# Shaping a nanobody against nitrogen regulatory protein P-II

Target sequence, P-II from Alphaproteobacteria: MAHPRKKIEIIVEAPLQKPVLDWLSAQGVKGWSLFPRVIGGGKHGERSGDDITRAFDNVMIVAVATEPVARVVLDGFHTRFADAVAVVYISDVEVSRADRF

Starting nanobody sequence: QVQLQESGGGLVQAGGSLRLSCAASGFIYSIQKTGWYRQAPGKEREFVAAIYRSGRTNYADSVKGRFTISRDNAKNTVYLQMNSLKPEDTAVYYCAAAAIELLEILAYWGQGTQVTVSS

Backbone model:
Amino acid sequence: MAHPRKKIEIIVEAPLQKPVLDWLSAQGVKGWSLFPRVIGGGKHGERSGDDITRAFDNVMIVAVATEPVARVVLDGFHTRFADAVAVVYISDVEVSRADRF
Amino acid sequence: QVQLQESGGGLVQAGGSLRLSCAASGFIYSIQKTGWYRQAPGKEREFVAAIYRSGRTNYADSVKGRFTISRDNAKNTVYLQMNSLKPEDTAVYYCAAAAIELLEILAYWGQGTQVTVSS
Repeated sequence: MAHPRKKIEIIVEAPLQKPVLDWLSAQGVKGWSLFPRVIGGGKHGERSGDDITRAFDNVMIVAVATEPVARVVLDGFHTRFADAVAVVYISDVEVSRADRF
Repeated sequence: QVQLQESGGGLVQAGGSLRLSCAASGFIYSIQKTGWYRQAPGKEREFVAAIYRSGRTNYADSVKGRFTISRDNAKNTVYLQMNSLKPEDTAVYYCAAAAIELLEILAYWGQGTQVTVSS
């Protein structure tokens, strides 16, 4: 059957992507996927036009980890990156292969 | 739900000064960063300066030492003081804010204000 893990999702301003990835590795996160140019929208907020300056570009970092590692990331992120424009959350996932998470 | 209104643009001689204002209204508590961007004709929009909720500031290299970004929390207004203006500073200046609403990072833009620096 499947193996329980935590998925970590971080949406963060693009200039912080390298520092965040370095910090994730230091906390025990073994791998990640990076989604460049994440565009957000909401009920009353809209992005107008394409913003190519990277100052308002966001990236999404996705990683799967054991619960202890994911908890360290979730609980420590805003202490480590106090000024970051970022959203961080974790969710329950099951993985088909447990051997690298 | 956030609206941004720029003001303070105009025509100025090289070496002169202008102060741009960006007044925010609506759900302003969600704003984490407010900044200024500019676009000259035929060029891409470029970063000028930003101020974070904490008060930390960032500047493009081309404006460091000449421009100062600041915030008046009582008026919900961010200012860009532009000194020692050069003809190459001529552009439409846009105010923009990055906000967090629920689990989204959103950008709000003003409509822009023209700055023209004559020789």

The site on the target combines strands, bearing Ile11, Glu13, Asn58, Val87 and Tyr89, with loops that include the stretch from Ile39 to Asp57, plus Asp83 and Val85. The nanobody meets it mainly through CDR3, its third binding loop. Numbering is sequential along each chain and follows no antibody scheme.

All structures and outcomes here come from computation, not measurement. Each round mutates the baseline, the best nanobody so far.

## Round 1: histidine in place of Lys33, asparagine in place of Tyr52, tyrosine in place of Ala98, alanine in place of Ile105

What comes of mutating all three binding loops?

Prediction: The variant underperforms in silico and is dropped. In the baseline, Lys33 and Tyr52 bond with target Glu13, Ala98 touches target Phe56, and Ile105 rests against target Ile11, Asn58, Val85 and Ala86. The variant cannot be placed reliably, so lost charge pairing and packing are only plausible causes.

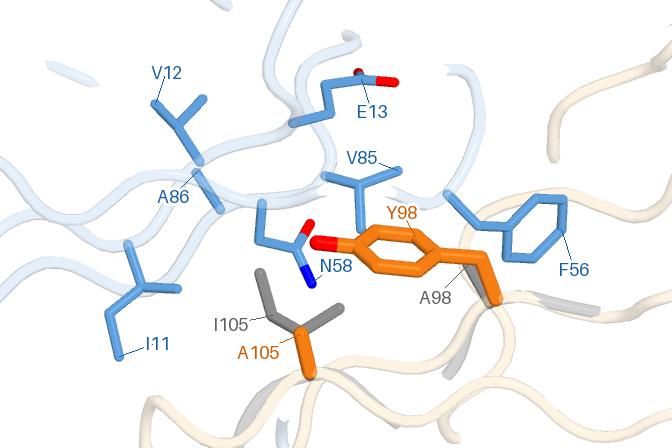
Alanine in place of Ile105 and tyrosine in place of Ala98, overlaid on the baseline pose near target Ile11 and Phe56, with old side chains gray, new ones orange and target residues blue. Here and below, any dashes link polar atoms that lie close in one sampled model; the text goes by what most predictions agree on, which may be fewer bonds.

## Round 2: valine in place of Ile28, serine in place of Arg56, arginine in place of Glu104 and of Ala107

Does this more positive set matter?

Prediction: Modelled binding is about the same, so the baseline stays. Arg107 gains a salt bridge to target Asp50, and Arg104 bonds to the backbone of target Gly41. Ser56 trades a salt bridge with target Asp83 for a hydrogen bond, Tyr52 loses target Glu13, and position 28 has no lasting contact. Gains and losses may cancel.

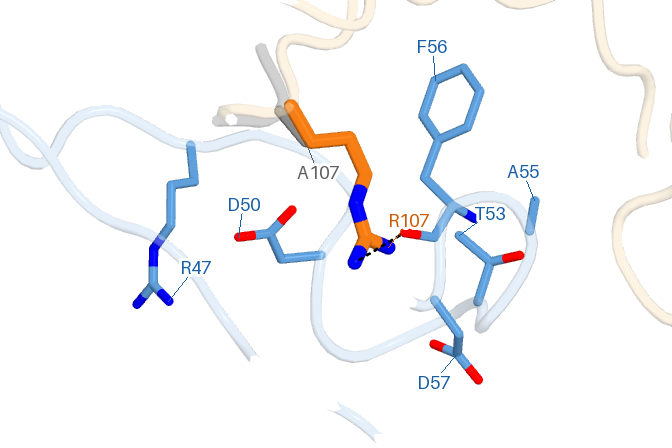
Arginine in place of Ala107, near target Asp50 and Phe56.

## Round 3: glycine in place of Ile100

What if this CDR3 side chain is removed?

Prediction: Binding is expected to weaken, and isoleucine stays. It lies against target Val85 and Val87, while the glycine variant has no dependable pose. Glycine probably sacrifices hydrophobic packing and may loosen the loop.

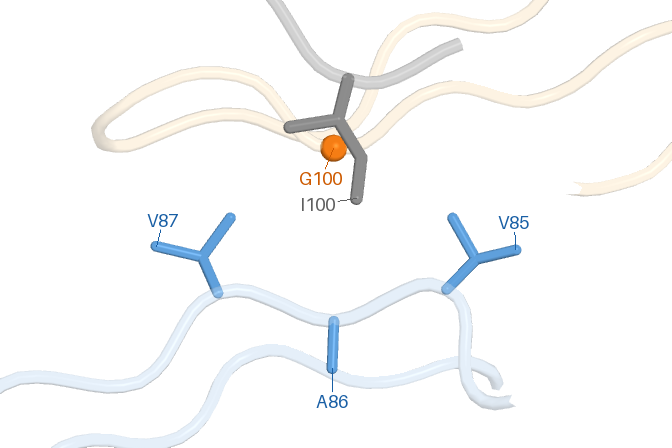
Glycine in place of Ile100, near target Val85 and Val87.

## Round 4: glutamine in place of Glu101

What does neutralizing this CDR3 acid do?

Prediction: The variant performs on a par with the baseline in silico and is not adopted. Neither residue holds a steady target contact here, which may explain the indifference.

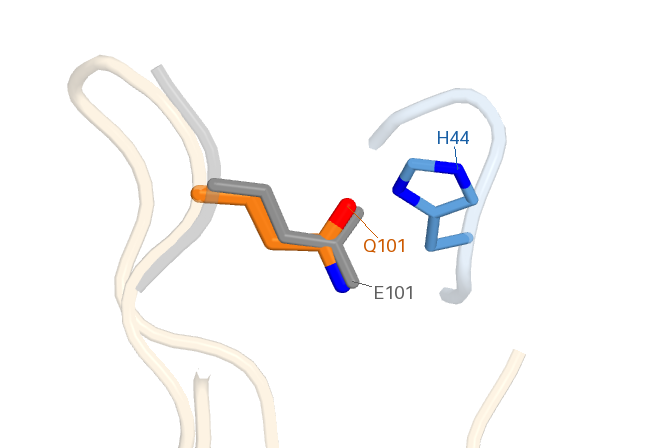
Glutamine in place of Glu101, near target His44.

## Round 5: serine in place of Arg56, lysine in place of Ala98, isoleucine in place of Leu103, arginine in place of Ala107

How does shifting positive charge from CDR2 toward CDR3 fare?

Prediction: This design is predicted to bind more tightly and becomes the baseline. Both alanines touched only target Phe56. Lys98 keeps that contact, forms a salt bridge with target Glu13, and hydrogen-bonds to target Asn58 and the backbone of Phe56 and Asp57. Arg107 pairs with target Asp51 and Asp57.

Ile103 retains leucine's packing against target Val87 and Tyr89, and Ser56 hydrogen-bonds to target Asp83. Long, basic side chains reaching acids probably help, though this round isolates no single mutation.

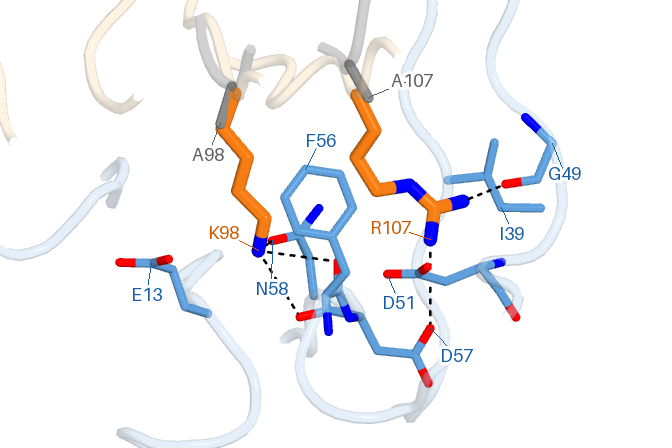
Arginine in place of Ala107 and lysine in place of Ala98, near target Glu13, Asp51 and Asp57.

## Round 6: histidine in place of Glu101 and of Ile105, asparagine in place of Leu106, threonine in place of Tyr108

How do these polar residues serve in CDR3?

Prediction: By the model, the variant is far less likely to bind, and it is dropped. Baseline Glu101 now bonds to the backbone of target Lys43 and His44. Ile105 covers target Ile11 and Val85, while Leu106 and Tyr108 lie against target loop glycines. No reliable pose emerges, perhaps because so much nonpolar packing goes at once.

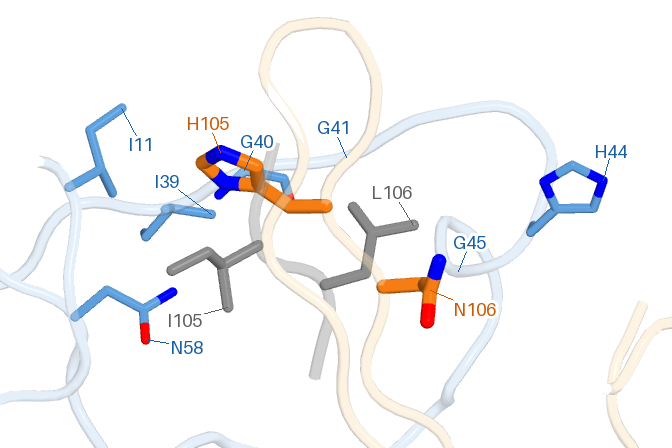
Histidine in place of Ile105 and asparagine in place of Leu106, near target Ile11, Gly40 and Gly41.

## Round 7: glycine in place of Glu104

What happens without this CDR3 side chain?

Prediction: The design outperforms the baseline in silico and replaces it. Both residues only graze target Gly40 and Gly41, but Tyr108 gains a hydrogen bond to the backbone of target His44, and framework Trp109 meets target Ile52. Glycine may let the loop settle better, or shedding negative charge may suit this acidic site.

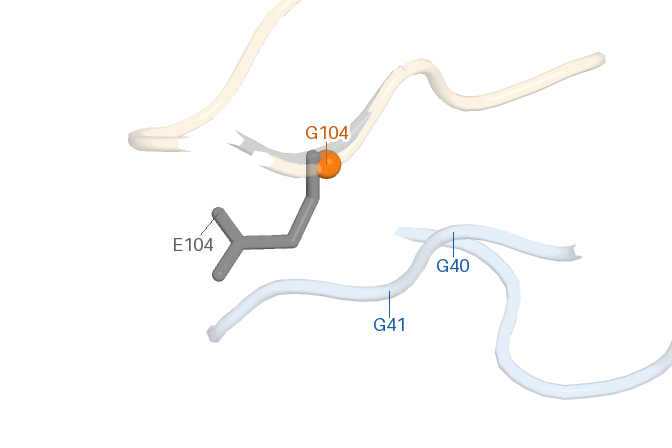
Glycine in place of Glu104, near target Gly40 and Gly41.

## Round 8: lysine in place of Gln32, alanine in place of Lys98 and of Arg107, leucine in place of Ile103

What if three CDR3 positions revert alongside a CDR1 mutation?

Prediction: Much weaker binding is predicted, and the baseline stands. The alanines cannot form the salt bridges to target Glu13 and Asp57, a likely cause. However, the variant has no trustworthy pose, and mutating Gln32 and Ile103, which touch target Val85 and Val87 respectively, may contribute.

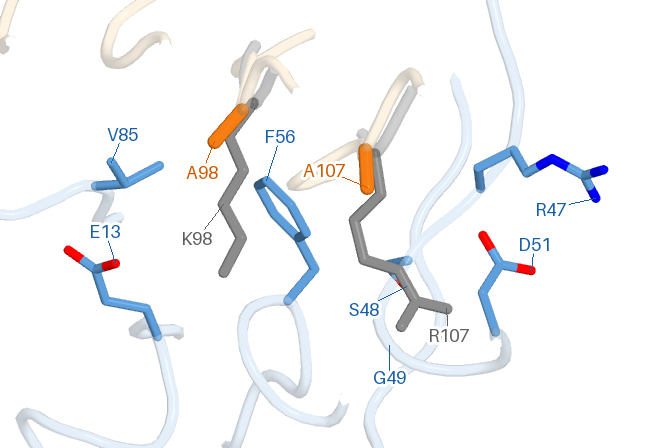
Alanine in place of Arg107 and of Lys98, near target Glu13, Asp51 and Phe56.

## Round 9: leucine in place of Lys98

How does a nonpolar residue fare at the start of CDR3?

Prediction: It underperforms in silico, so lysine stays. Leucine still touches target Glu13 and Val85 but makes neither lysine's salt bridge nor its hydrogen bonds, and Arg107 loses target Asp57. The charged tip of lysine appears to matter beyond packing alone.

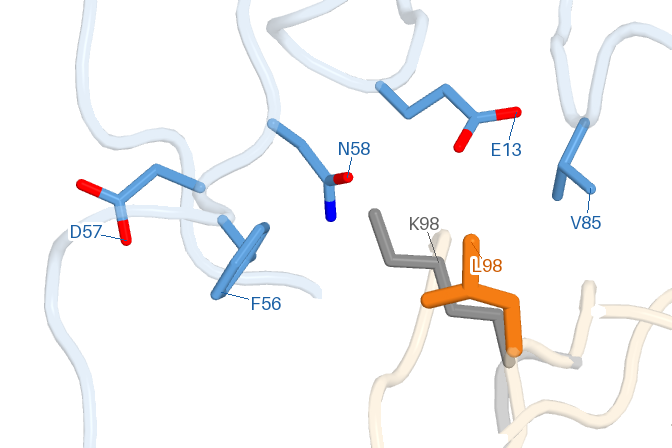
Leucine in place of Lys98, near target Glu13, Asn58 and Val85.

## Round 10: histidine in place of Arg107

What does a shorter side chain do late in CDR3?

Prediction: The model finds binding less likely, and arginine remains. Histidine touches target Arg47, Ser48 and Phe56, but the salt bridge to target Asp57 disappears. A mostly neutral ring probably offers too little charge and reach.

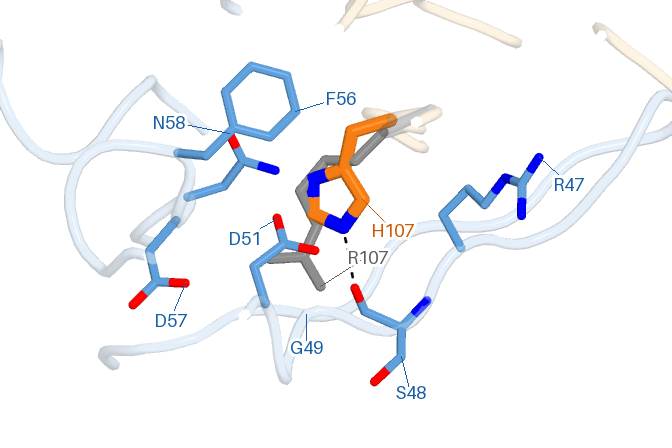
Histidine in place of Arg107, near target Arg47, Phe56 and Asp57.

## Round 11: isoleucine in place of Leu106

Does branching matter at this CDR3 position?

Prediction: Computed binding is essentially unchanged, and leucine stays. Both isomers lie against target Gly41 and Gly45, suggesting that either shape fits. A new backbone hydrogen bond between Ile105 and target Gly40 brings no evident advantage.

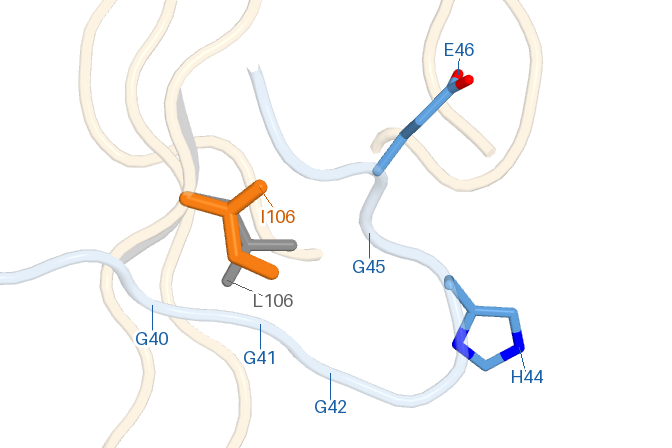
Isoleucine in place of Leu106, near target Gly41 and Gly45.

## Round 12: arginine in place of Tyr52, glutamine in place of Glu101, leucine in place of Ile103, proline in place of Leu106

How do these CDR2 and CDR3 mutations combine?

Prediction: The variant underperforms by a wide margin in silico and is discarded. Arg52 still reaches target Asp83, but Gln101 exchanges bonds to the target backbone at Lys43 and His44 for bonding at Gly45. Leu103 loses target Val87, Pro106 loses target Gly45, and Tyr108 releases target His44. The damage seems spread along CDR3 and cannot be assigned to one mutation.

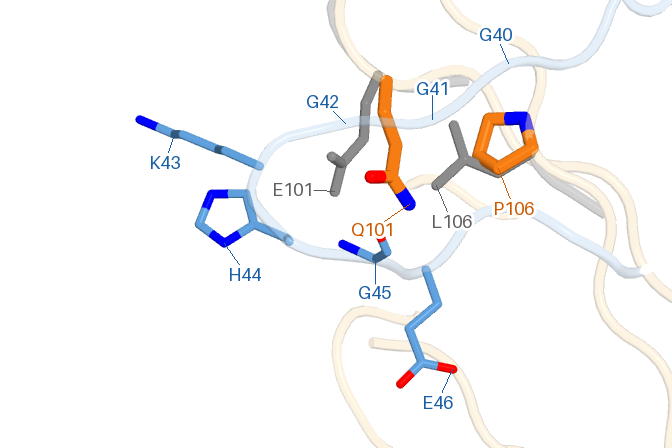
Glutamine in place of Glu101 and proline in place of Leu106, near target Gly41, His44 and Gly45.

## Round 13: serine in place of Leu102

What does a small polar residue do midway along CDR3?

Prediction: Tighter binding is predicted, and serine joins the baseline. Either residue merely brushes target Val87, and Trp109 loses its contact with target Ile52. The contacts do not explain the gain.

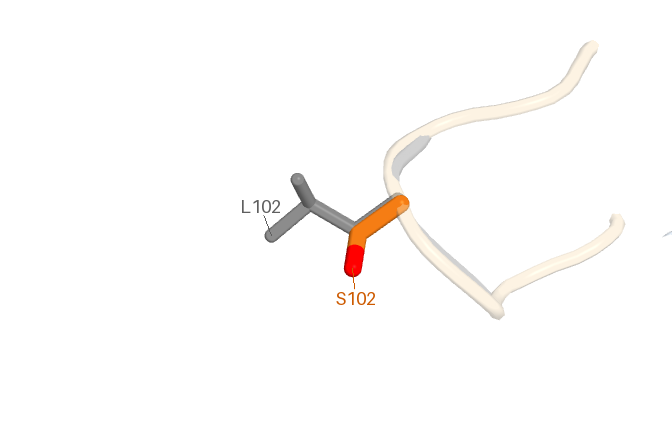
Serine in place of Leu102, with no target residue close enough to draw.

## Round 14: methionine in place of Gly104

What if this CDR3 position regains a side chain?

Prediction: The variant is less likely to bind, by the model, so glycine stays. Methionine adds packing along target Gly40 to Gly42, but Glu101 loses its bond to target Lys43, Lys33 leaves target Val85, and framework Arg45 leaves target Thr53. Added bulk or lost flexibility may disturb the wider fit.

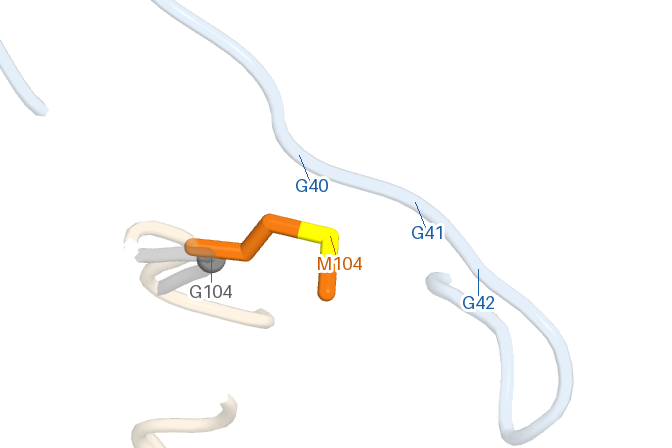
Methionine in place of Gly104, near target Gly40, Gly41 and Gly42.

## Round 15: tryptophan in place of Arg107

How does a large aromatic residue fare here in CDR3?

Prediction: It is expected to bind more weakly and is not kept. Baseline Arg107 now forms salt bridges with target Glu46, Asp51 and Asp57. Tryptophan rests against target Phe56 and bonds to its backbone but cannot pair with those acids. As with histidine, lost charge is the likely cost.

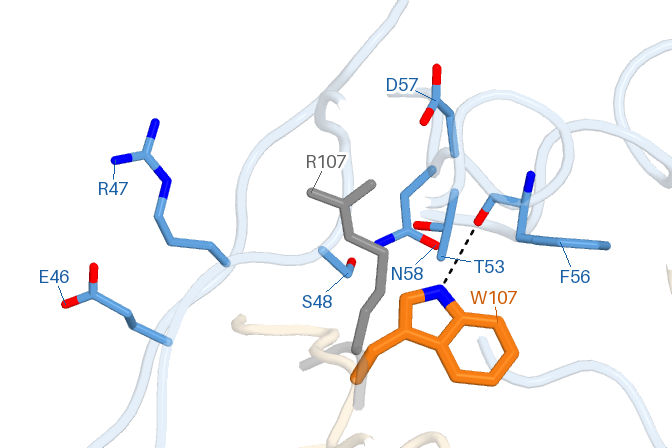
Tryptophan in place of Arg107, near target Glu46, Phe56 and Asp57.

## Round 16: histidine in place of Leu106

What does a polar ring do at this CDR3 position?

Prediction: The variant underperforms in silico, leaving the baseline intact. Histidine keeps target Gly41 and Gly45 but exchanges target Glu46 for Gly40, while framework Arg45 loses target Thr53. Since isoleucine is tolerated, an aliphatic side chain may fit this glycine-rich surface better.

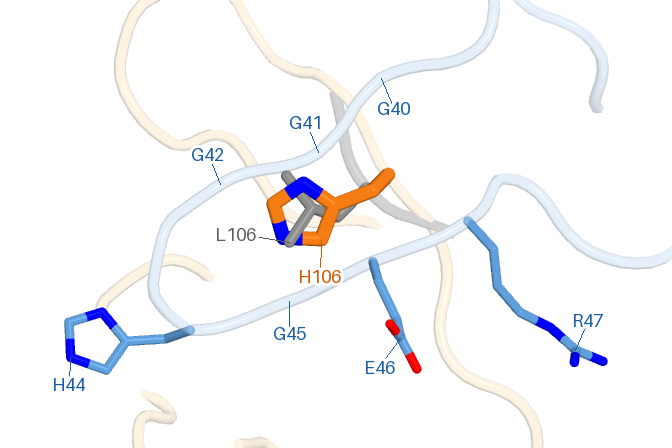
Histidine in place of Leu106, near target Gly40, Gly45 and Glu46.

## The resulting design and what the target wants

The best design, from round 13: QVQLQESGGGLVQAGGSLRLSCAASGFIYSIQKTGWYRQAPGKEREFVAAIYRSGSTNYADSVKGRFTISRDNAKNTVYLQMNSLKPEDTAVYYCAAKAIESIGILRYWGQGTQVTVSS

It carries Ser56, Lys98, Ile103 and Arg107 from round 5, Gly104 from round 7 and Ser102 from round 13. It far outperforms the starting nanobody in silico, although confidence in its predicted interface is moderate.

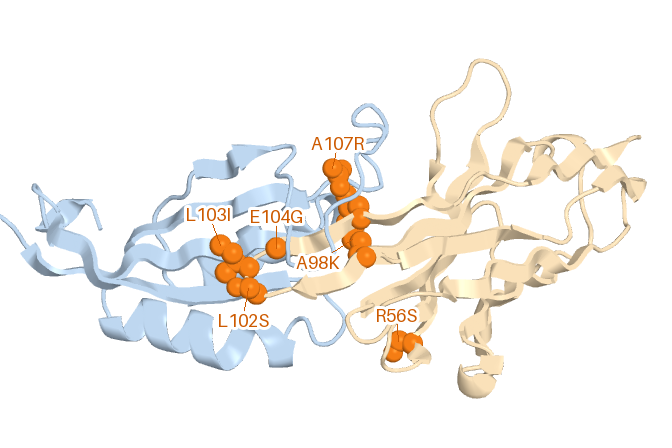
The final complex, with the target pale blue, the nanobody pale orange and side chains that differ from the start as orange spheres.

The predictions favor long, positively charged side chains at two nanobody positions: Lys98 facing target Glu13, and Arg107 facing target Glu46, Asp51 and Asp57. Both also lie against target Phe56. They favor aliphatic packing too, with Ile100 on target Val85 and Val87, and leucine or isoleucine at 106 along the target's loop glycines. The packing of nanobody Ile103 and Ile105 and the hydrogen bonds of Glu101 and Tyr108 look useful, though the evidence comes from combined mutations.

At nanobody positions 102 and 104, which scarcely meet the target, the predictions prefer serine and glycine. They disfavor losing the charge at 98 or 107, stripping the side chain from 100, and placing methionine at 104 or histidine at 106, even where the replacement makes new contacts.